Scientist: The target is a carboxymuconolactone decarboxylase-like domain-containing protein from Pseudomonadota: MSEPIRIKEIPEDELTPEQAKVFKDLVAGRGRLLTPYKIWIHSPKLAAALETIGTFLNKGSSLTEREVELTICIIANHWKGEYVWAAHVKVCRNLGFPQSVFDAVRAGQTPQFDNERERAVYDLARISMEPGGGSDEVFSRAEKLLGRNGIAEVVALLGYYTSVAMGMKLHRVPVPAPA

The starting design is a 94-residue minibinder: GLSEEEEEEDEEEQKMMKEMLEEMKKLMKKIEEAEEKIEENEGEDDEEEQKKNKKELKRLKSQLEDLLDFFLFLFEGNHKHEDELNDVEEFLKR

Co-folded model of the target and the binder:
Amino acid sequence: MSEPIRIKEIPEDELTPEQAKVFKDLVAGRGRLLTPYKIWIHSPKLAAALETIGTFLNKGSSLTEREVELTICIIANHWKGEYVWAAHVKVCRNLGFPQSVFDAVRAGQTPQFDNERERAVYDLARISMEPGGGSDEVFSRAEKLLGRNGIAEVVALLGYYTSVAMGMKLHRVPVPAPA
Amino acid sequence: GLSEEEEEEDEEEQKMMKEMLEEMKKLMKKIEEAEEKIEENEGEDDEEEQKKNKKELKRLKSQLEDLLDFFLFLFEGNHKHEDELNDVEEFLKR
Repeated sequence: MSEPIRIKEIPEDELTPEQAKVFKDLVAGRGRLLTPYKIWIHSPKLAAALETIGTFLNKGSSLTEREVELTICIIANHWKGEYVWAAHVKVCRNLGFPQSVFDAVRAGQTPQFDNERERAVYDLARISMEPGGGSDEVFSRAEKLLGRNGIAEVVALLGYYTSVAMGMKLHRVPVPAPA
Repeated sequence: GLSEEEEEEDEEEQKMMKEMLEEMKKLMKKIEEAEEKIEENEGEDDEEEQKKNKKELKRLKSQLEDLLDFFLFLFEGNHKHEDELNDVEEFLKR
């Protein structure tokens, strides 16, 4: 018997006033929360704050879409966050990354990158998870290519999607099987 | 305008979206068939078969919900196909 799913969806008519206000803002008329918000809505002020942070990190930072999505895949692999991995590898593939990048990430091997900034993002993400913060050479190259702002944004993105990946795994969110 | 590479990448995304929407439509059809099977067995004495049929219906609805949620997560911010997504959402509410 499979382990039970731990998501508790709140019926719209059972939301508190604070939850309902945040719910309305989050769904923007669709009436359905994105999956991380099914978890976060239980803490409505947190959900609102994470929406603001998530919007900036995904759309408003100095990072390109490819750099954002690559970072997400790196951290999803680190936590074995299979839901986040399954979705964001597909996004990366649509953005033109070859499958060999994700095969290498999954195997614990260094991928090949044609783009210097993307390689710097990968290396920076890697040393961010090492004891002691890894080599000064990797940090200096990241500073040169991404700037101090890009470094902060990559690390914040790793933290944000750590929360998403851990939350979904803790709540046993199912990854869809082929029909 | 989009470059040739960006147009090709947009086409791949649209292909993936359409494939997933087609899988949702297949699940909707399977759900309708399961509902018909339950209706056909109303008044039959086989309680165990009807219990099995209702369990299968619940499983299929859960699969459709999971796939819809994954689609929305995967394509967050892409508003194409909104009418089809609304149809799936309404189907699940009925």

Where do they meet?

Colleague: The binder's second helix sets Phe70, Phe73 and Leu74 against a helical patch around target Tyr83, Ala87, His88 and Lys90. Nearby, binder Asp69 and Glu82 meet a basic area formed by target Arg30, Arg32 and Lys38. All structures and outcomes here are computed predictions, not measurements.

Scientist: Taking the best design so far as the template, how do the binder substitutions p.Leu72Asp and p.Leu85Gln affect it?

Colleague: The variant probably underperforms by a wide margin. Binder Leu72 rests against target Arg30 and Arg32, while binder Leu85 has no lasting target contact. Aspartate might seem to suit arginines, but their long stems also offer nonpolar packing, which leucine may be using. The variant cannot be placed reliably, so that remains an inference.

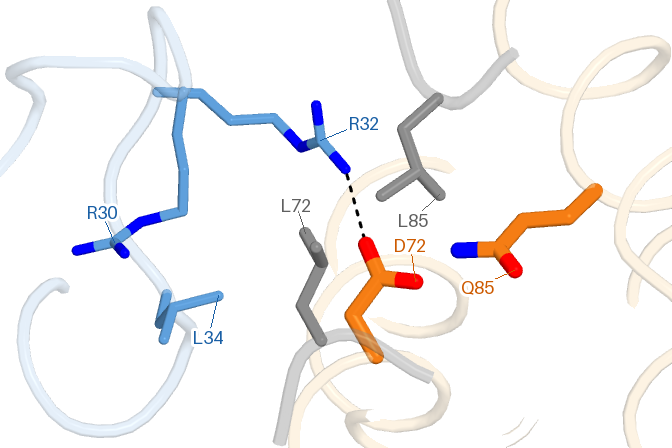
Substitutions p.Leu72Asp and p.Leu85Gln, with old side chains gray, new ones orange, and target Arg30, Arg32 and Leu34 blue. In every panel, a dashed line is a polar contact in that particular model; the text counts only contacts that most of the models share.

Scientist: Is p.Glu23Pro with p.Asp69Asn better, worse or a tie?

Colleague: Worse, by prediction. Binder Asp69 forms salt bridges with target Arg32 and Lys38, despite lying near the target's acidic Glu9. Neutral asparagine instead hydrogen-bonds to Arg32 and touches target Leu34. In the first helix, the new proline reaches target Pro176 and Pro178, and the binder shifts. Either the lost charge or a proline-distorted helix could be responsible.

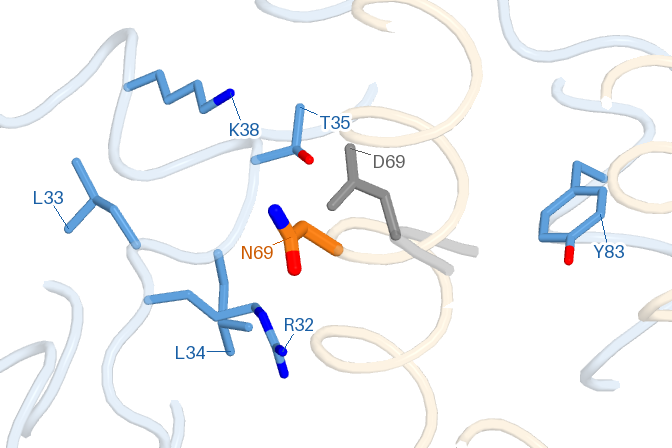
Substitution p.Asp69Asn with target Arg32, Leu34 and Lys38.

Scientist: Do p.Glu12Asn and p.Phe73Tyr give the target a stronger partner?

Colleague: Yes, a stronger one is predicted, and this becomes the template. Binder Tyr73 keeps phenylalanine's packing against target Pro36, Tyr83, Ala87, His88 and Met168, loses Val84, and adds a hydrogen bond to His88. A ring with a hydroxyl plausibly suits a mostly nonpolar pocket containing histidine. Binder Asn12 also settles against target Asn94, which glutamate only grazes, so neither substitution gets sole credit.

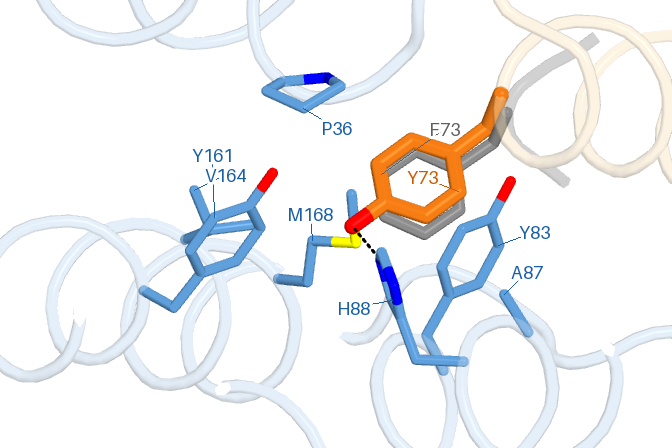
Substitution p.Phe73Tyr among target Pro36, Tyr83, His88 and Met168.

Scientist: Characterise the outcome of p.Glu23Lys with p.Leu74Asp.

Colleague: Greatly impaired binding is predicted. Binder position 23 touches target Ala179 with either side chain. Binder Leu74 lies against target Ala87 and Lys90, whereas aspartate keeps only Ala87, and binder Phe70 loses Lys90 too. Pressing a charge against alanine's methyl group may cost hydration without a salt bridge in return.

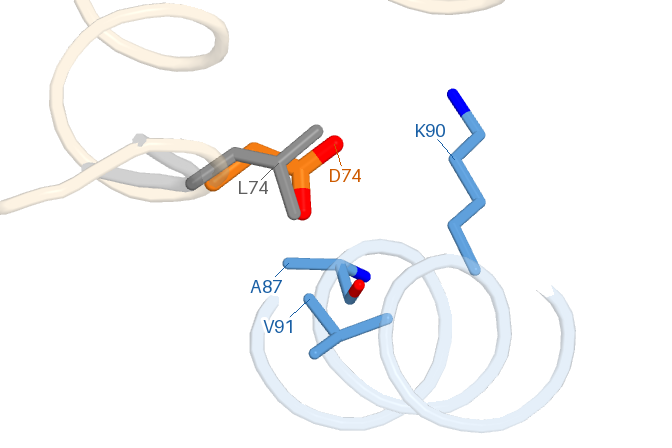
Substitution p.Leu74Asp with target Ala87, Lys90 and Val91.

Scientist: Is p.Asp69Tyr with p.Glu82Tyr predicted to improve on the template?

Colleague: No, it is a large step backward. Binder Tyr69 leans on target Lys38, and Tyr82, in the binder's third helix, on target Arg30, but the acids' salt bridges are gone. Binder Glu76 picks up a bridge to Arg30, apparently without making up the difference. This basic area seems to prefer negative charge to aromatic bulk.

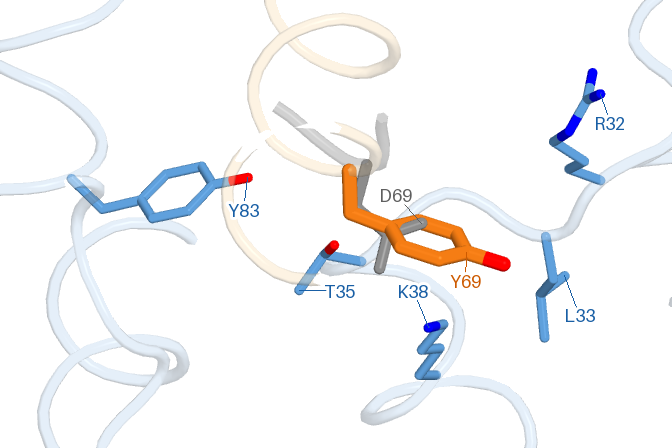
Substitution p.Asp69Tyr with target Arg32, Thr35 and Lys38.

Scientist: Is binding impaired by p.Asp66Tyr with p.Phe70Trp?

Colleague: Yes, severely in the prediction. In the template, Asp66 touches target Pro174, and binder Phe70 fits among target Tyr83, Ala86, Ala87, Lys90 and Pro176. Enlarging side chains a helical turn apart may overcrowd this face, though there is no trustworthy arrangement of the variant to confirm it.

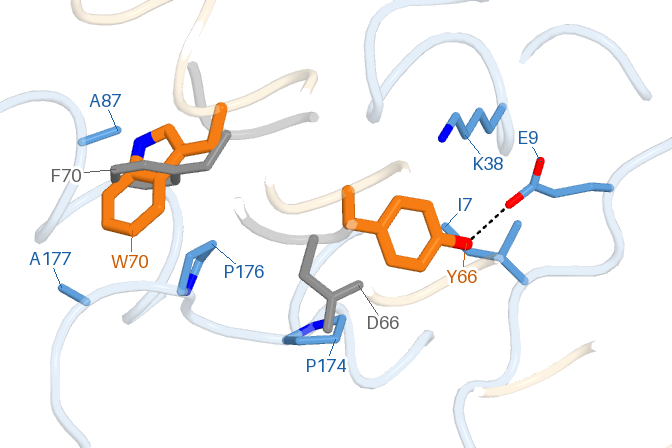
Substitutions p.Phe70Trp and p.Asp66Tyr with target Ala87, Pro174 and Pro176.

Scientist: How does p.Leu68Tyr with p.Glu76Leu compare with the template?

Colleague: It probably underperforms. Binder position 68 still meets target Arg32, and position 76, in a binder loop, still meets target Leu34, although binder Leu72 slips off target Arg30. Pairing leucine with leucine looks reasonable, and these contacts do not clearly explain the decline.

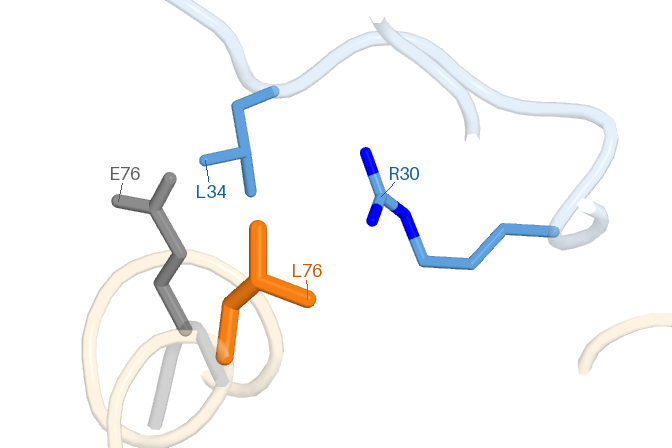
Substitution p.Glu76Leu with target Arg30 and Leu34.

Scientist: Better, worse or a tie for p.Glu8Gln with p.Glu82Asp?

Colleague: A predicted tie, so the template stays. Binder position 8 makes no persistent contact either way. The shorter acid at 82 retains the salt bridge to target Arg30, which binder Asn78 and His79 now also reach. Charge seems to matter more there than length.

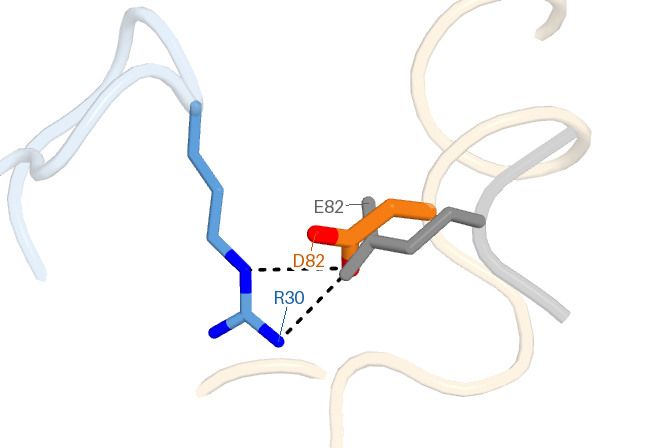
Substitution p.Glu82Asp with target Arg30.

Scientist: Do p.Met16Gln and p.Glu89Asp make a stronger partner?

Colleague: No, an equivalent one is expected. In the binder's first helix, Gln16 keeps methionine's contact with target Lys90 and hydrogen-bonds to target Asn94. Binder Asp89 turns a glancing contact with target Arg32 into a salt bridge. Such polar pairings compete with water, which may explain the lack of gain. Neither is carried forward.

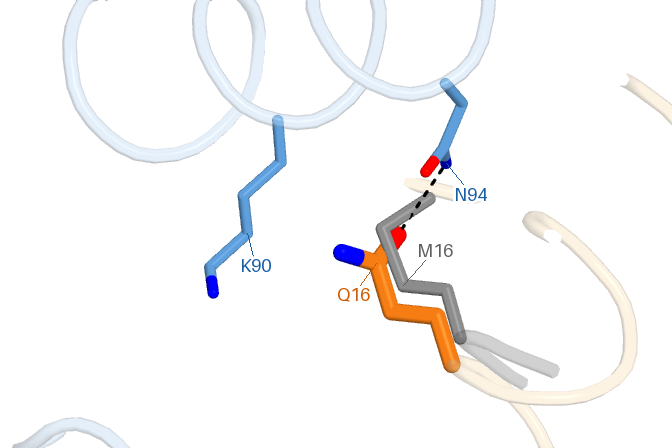
Substitution p.Met16Gln with target Lys90 and Asn94.

Scientist: What is the outcome of p.Glu13Gln with p.Tyr73Ile?

Colleague: Predicted binding is greatly impaired. In the template, Glu13 has a backbone hydrogen bond with target Asn94, and binder Tyr73 occupies the pocket at target His88. Isoleucine has neither the ring's reach nor its hydroxyl, so it may leave that pocket underfilled. The variant finds no dependable placement, and either substitution could contribute.

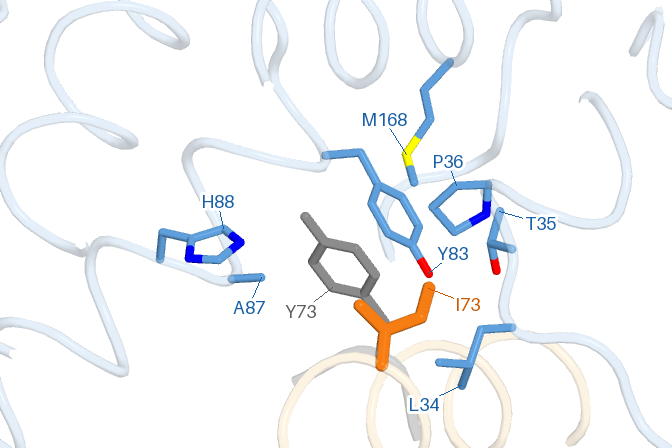
Substitution p.Tyr73Ile laid onto the template's pose, with target Pro36, Tyr83, His88 and Met168.

Scientist: Is p.Asn41Gly with p.Asp66Ala a predicted improvement?

Colleague: No, a major step backward. Binder Ala66 keeps the contact with target Pro174 and gains a backbone hydrogen bond to target Thr35, but the binder moves on the site. Binder position 41 has no stable target contact, though glycine could loosen the first helix. Losing the polar side chain at 66 may also matter.

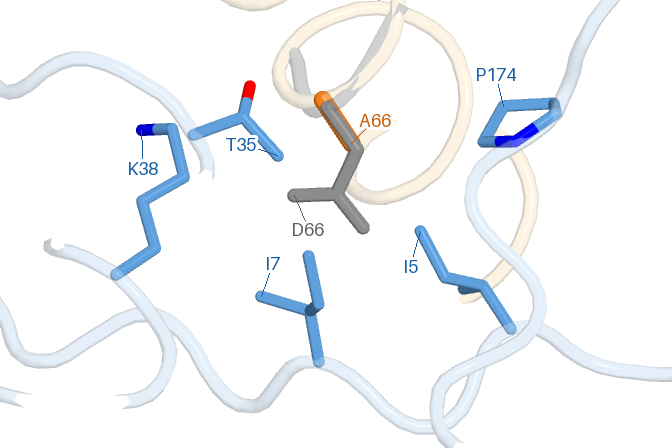
Substitution p.Asp66Ala, with the old binder laid onto the new pose beside target Thr35, Lys38 and Pro174.

Scientist: Do p.Met16Trp and p.Asp66Phe impair binding?

Colleague: Yes, the predicted loss is large. Binder Phe66 touches target Ile5 as well as Pro174. Binder Trp16 holds target Lys90 but loses Asn94, and the first helix also gives up target Leu95 and Ala179. The bulky rings may keep the helices from seating properly.

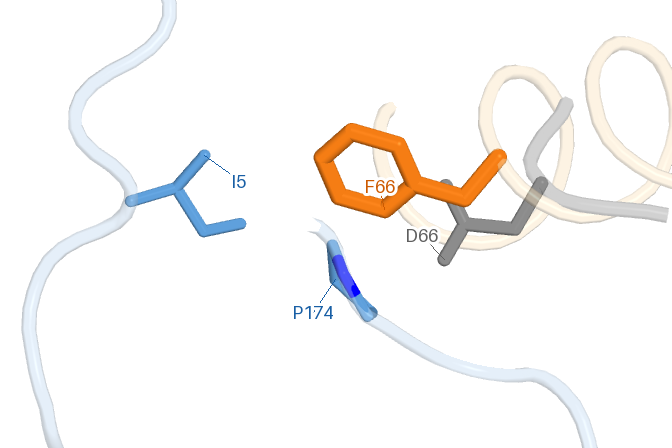
Substitution p.Asp66Phe with target Ile5 and Pro174.

Scientist: Evaluate p.Asp69Pro with p.Leu72Ile against the template.

Colleague: It probably falls far short. Proline removes the charge that pairs with target Arg32 and Lys38, and lacks the backbone hydrogen that helps hold a helix together. Isoleucine branches closer to the backbone than leucine, possibly disturbing the packing against target Arg30 and Arg32. Both ideas are tentative, since no convincing complex emerges.

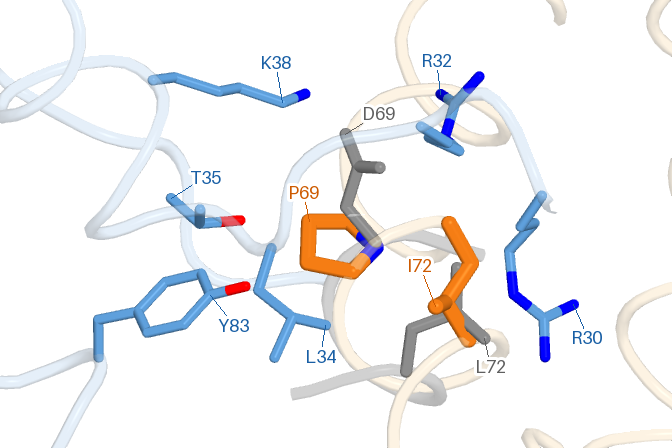
Substitutions p.Asp69Pro and p.Leu72Ile laid onto the template's pose, with target Arg30, Arg32 and Lys38.

Scientist: How would you tag p.Asp66Gln with p.Glu82Asp: better, worse or tie?

Colleague: A computed tie, leaving the template in place. Binder Gln66 rests on target Pro174 as aspartate does, and binder Asp82 again pairs with target Arg30. Position 66 therefore appears able to do without a negative charge.

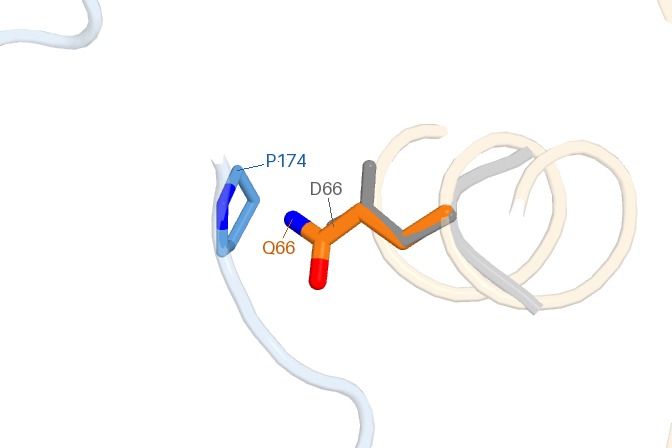
Substitution p.Asp66Gln with target Pro174.

Scientist: Does the target get a stronger partner from p.Glu65Ile with p.Leu67Tyr?

Colleague: No, a comparable one is predicted. Binder position 65 only brushes target Arg32, before and after. Binder Tyr67 skims target Pro176, as leucine does, and also Ala177. Both lie at the interface's rim, which may explain their tolerance.

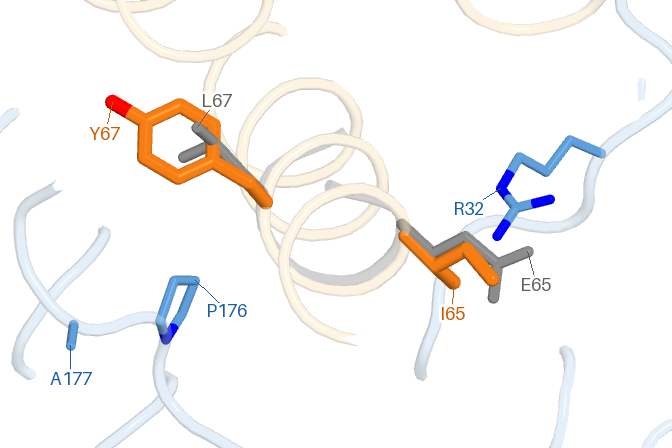
Substitutions p.Leu67Tyr and p.Glu65Ile with target Arg32, Pro176 and Ala177.

Scientist: Characterise p.Glu65Thr with p.Leu74Thr.

Colleague: Improved binding is predicted, and both join the template. Binder Thr65 still only grazes target Arg32. Binder Thr74 keeps target Ala87 and loses Lys90, just as aspartate does there, so the lost Lys90 contact alone is unlikely to explain that earlier drop. A small, uncharged side chain may sit more comfortably beside alanine. Binder Glu9 also no longer lies near the like-charged target Glu65, but that happens in losing variants too. The contacts do not settle the cause.

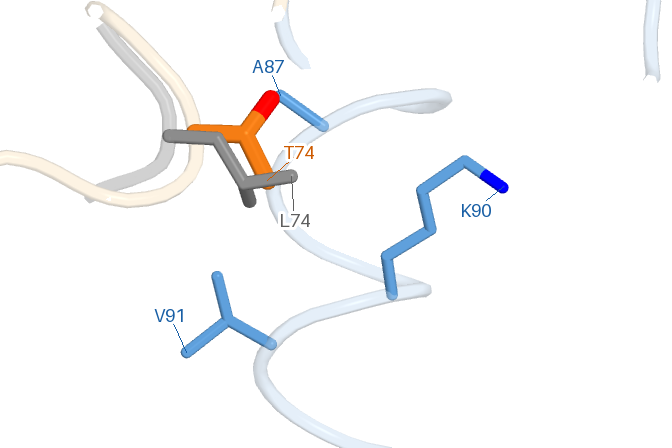
Substitution p.Leu74Thr with target Ala87, Lys90 and Val91.

Scientist: Is p.Asp66Asn with p.Phe75Met predicted to improve on this template?

Colleague: No, it is a step backward. Binder Asn66 stays on target Pro174, while binder Met75 loses phenylalanine's faint contact with target Asn94. The salt bridge from binder Glu82 to target Arg30 also disappears, which may contribute. Since glutamine is tolerated at 66, losing the charge there is an insufficient explanation.

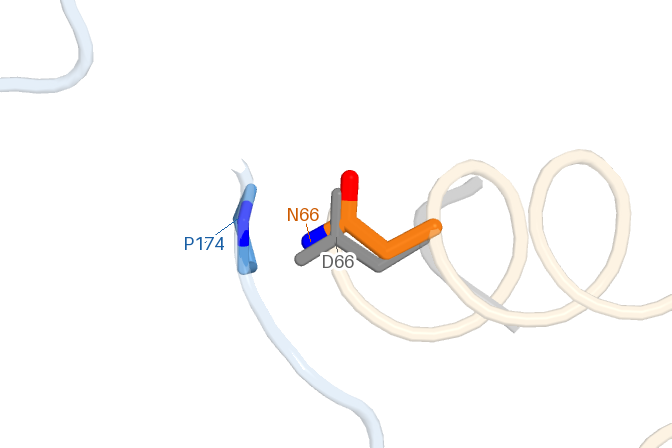
Substitution p.Asp66Asn with target Pro174.

Scientist: Is binding impaired by p.Leu67Tyr with p.Glu89Asp?

Colleague: No, predicted binding is preserved, and the template stays. Binder position 67 lies against target Pro176 with either side chain. Binder Asp89 forms a salt bridge with target Arg32 where glutamate simply packs, and again that bridge comes with no evident gain.

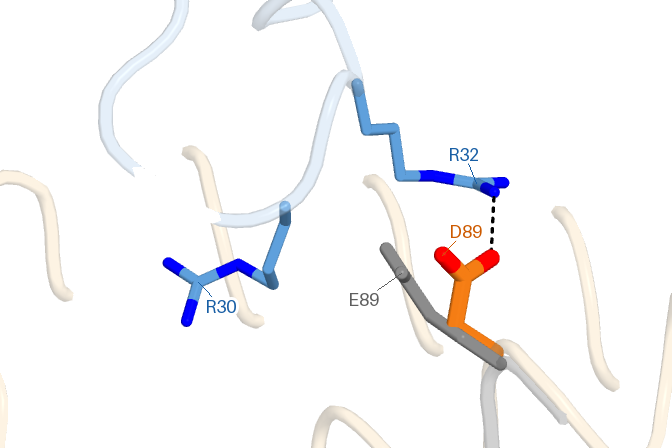
Substitution p.Glu89Asp with target Arg30 and Arg32.

Scientist: Which design is best overall?

Colleague: The one carrying p.Glu12Asn, p.Glu65Thr, p.Phe73Tyr and p.Leu74Thr, which is predicted to outperform the start and has a confidently modelled interface: GLSEEEEEEDENEQKMMKEMLEEMKKLMKKIEEAEEKIEENEGEDDEEEQKKNKKELKRLKSQLTDLLDFFLYTFEGNHKHEDELNDVEEFLKR

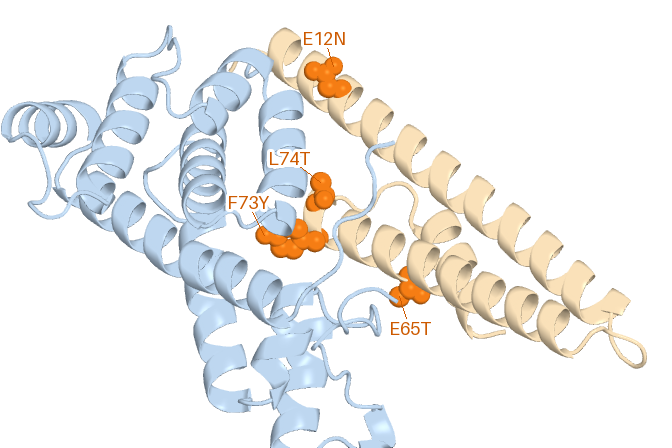
The whole final complex, with the target pale blue, the binder pale orange and side chains that differ from the start as orange spheres.

Scientist: What does this target want from a binder?

Colleague: Substitutions come in pairs here, so individual preferences are inferred. The predictions favor an intact second helix, with Phe70 against target Tyr83 and Ala87, and a ring at binder position 73, preferably tyrosine reaching target His88. Beside these, they favor leucine at 72 and an uncharged residue such as threonine at 74. They also favor acids facing the basic area: binder Asp69 for target Arg32 and Lys38, and either acid at binder position 82 for target Arg30.

Binder positions 65 and 67 tolerate change, 89 accepts either acid, and 66 fares best with aspartate or glutamine. The predictions argue against large rings at 66, extra bulk at 70, aspartate at 72 or 74, replacing the acid at 69, and proline or glycine within the helices.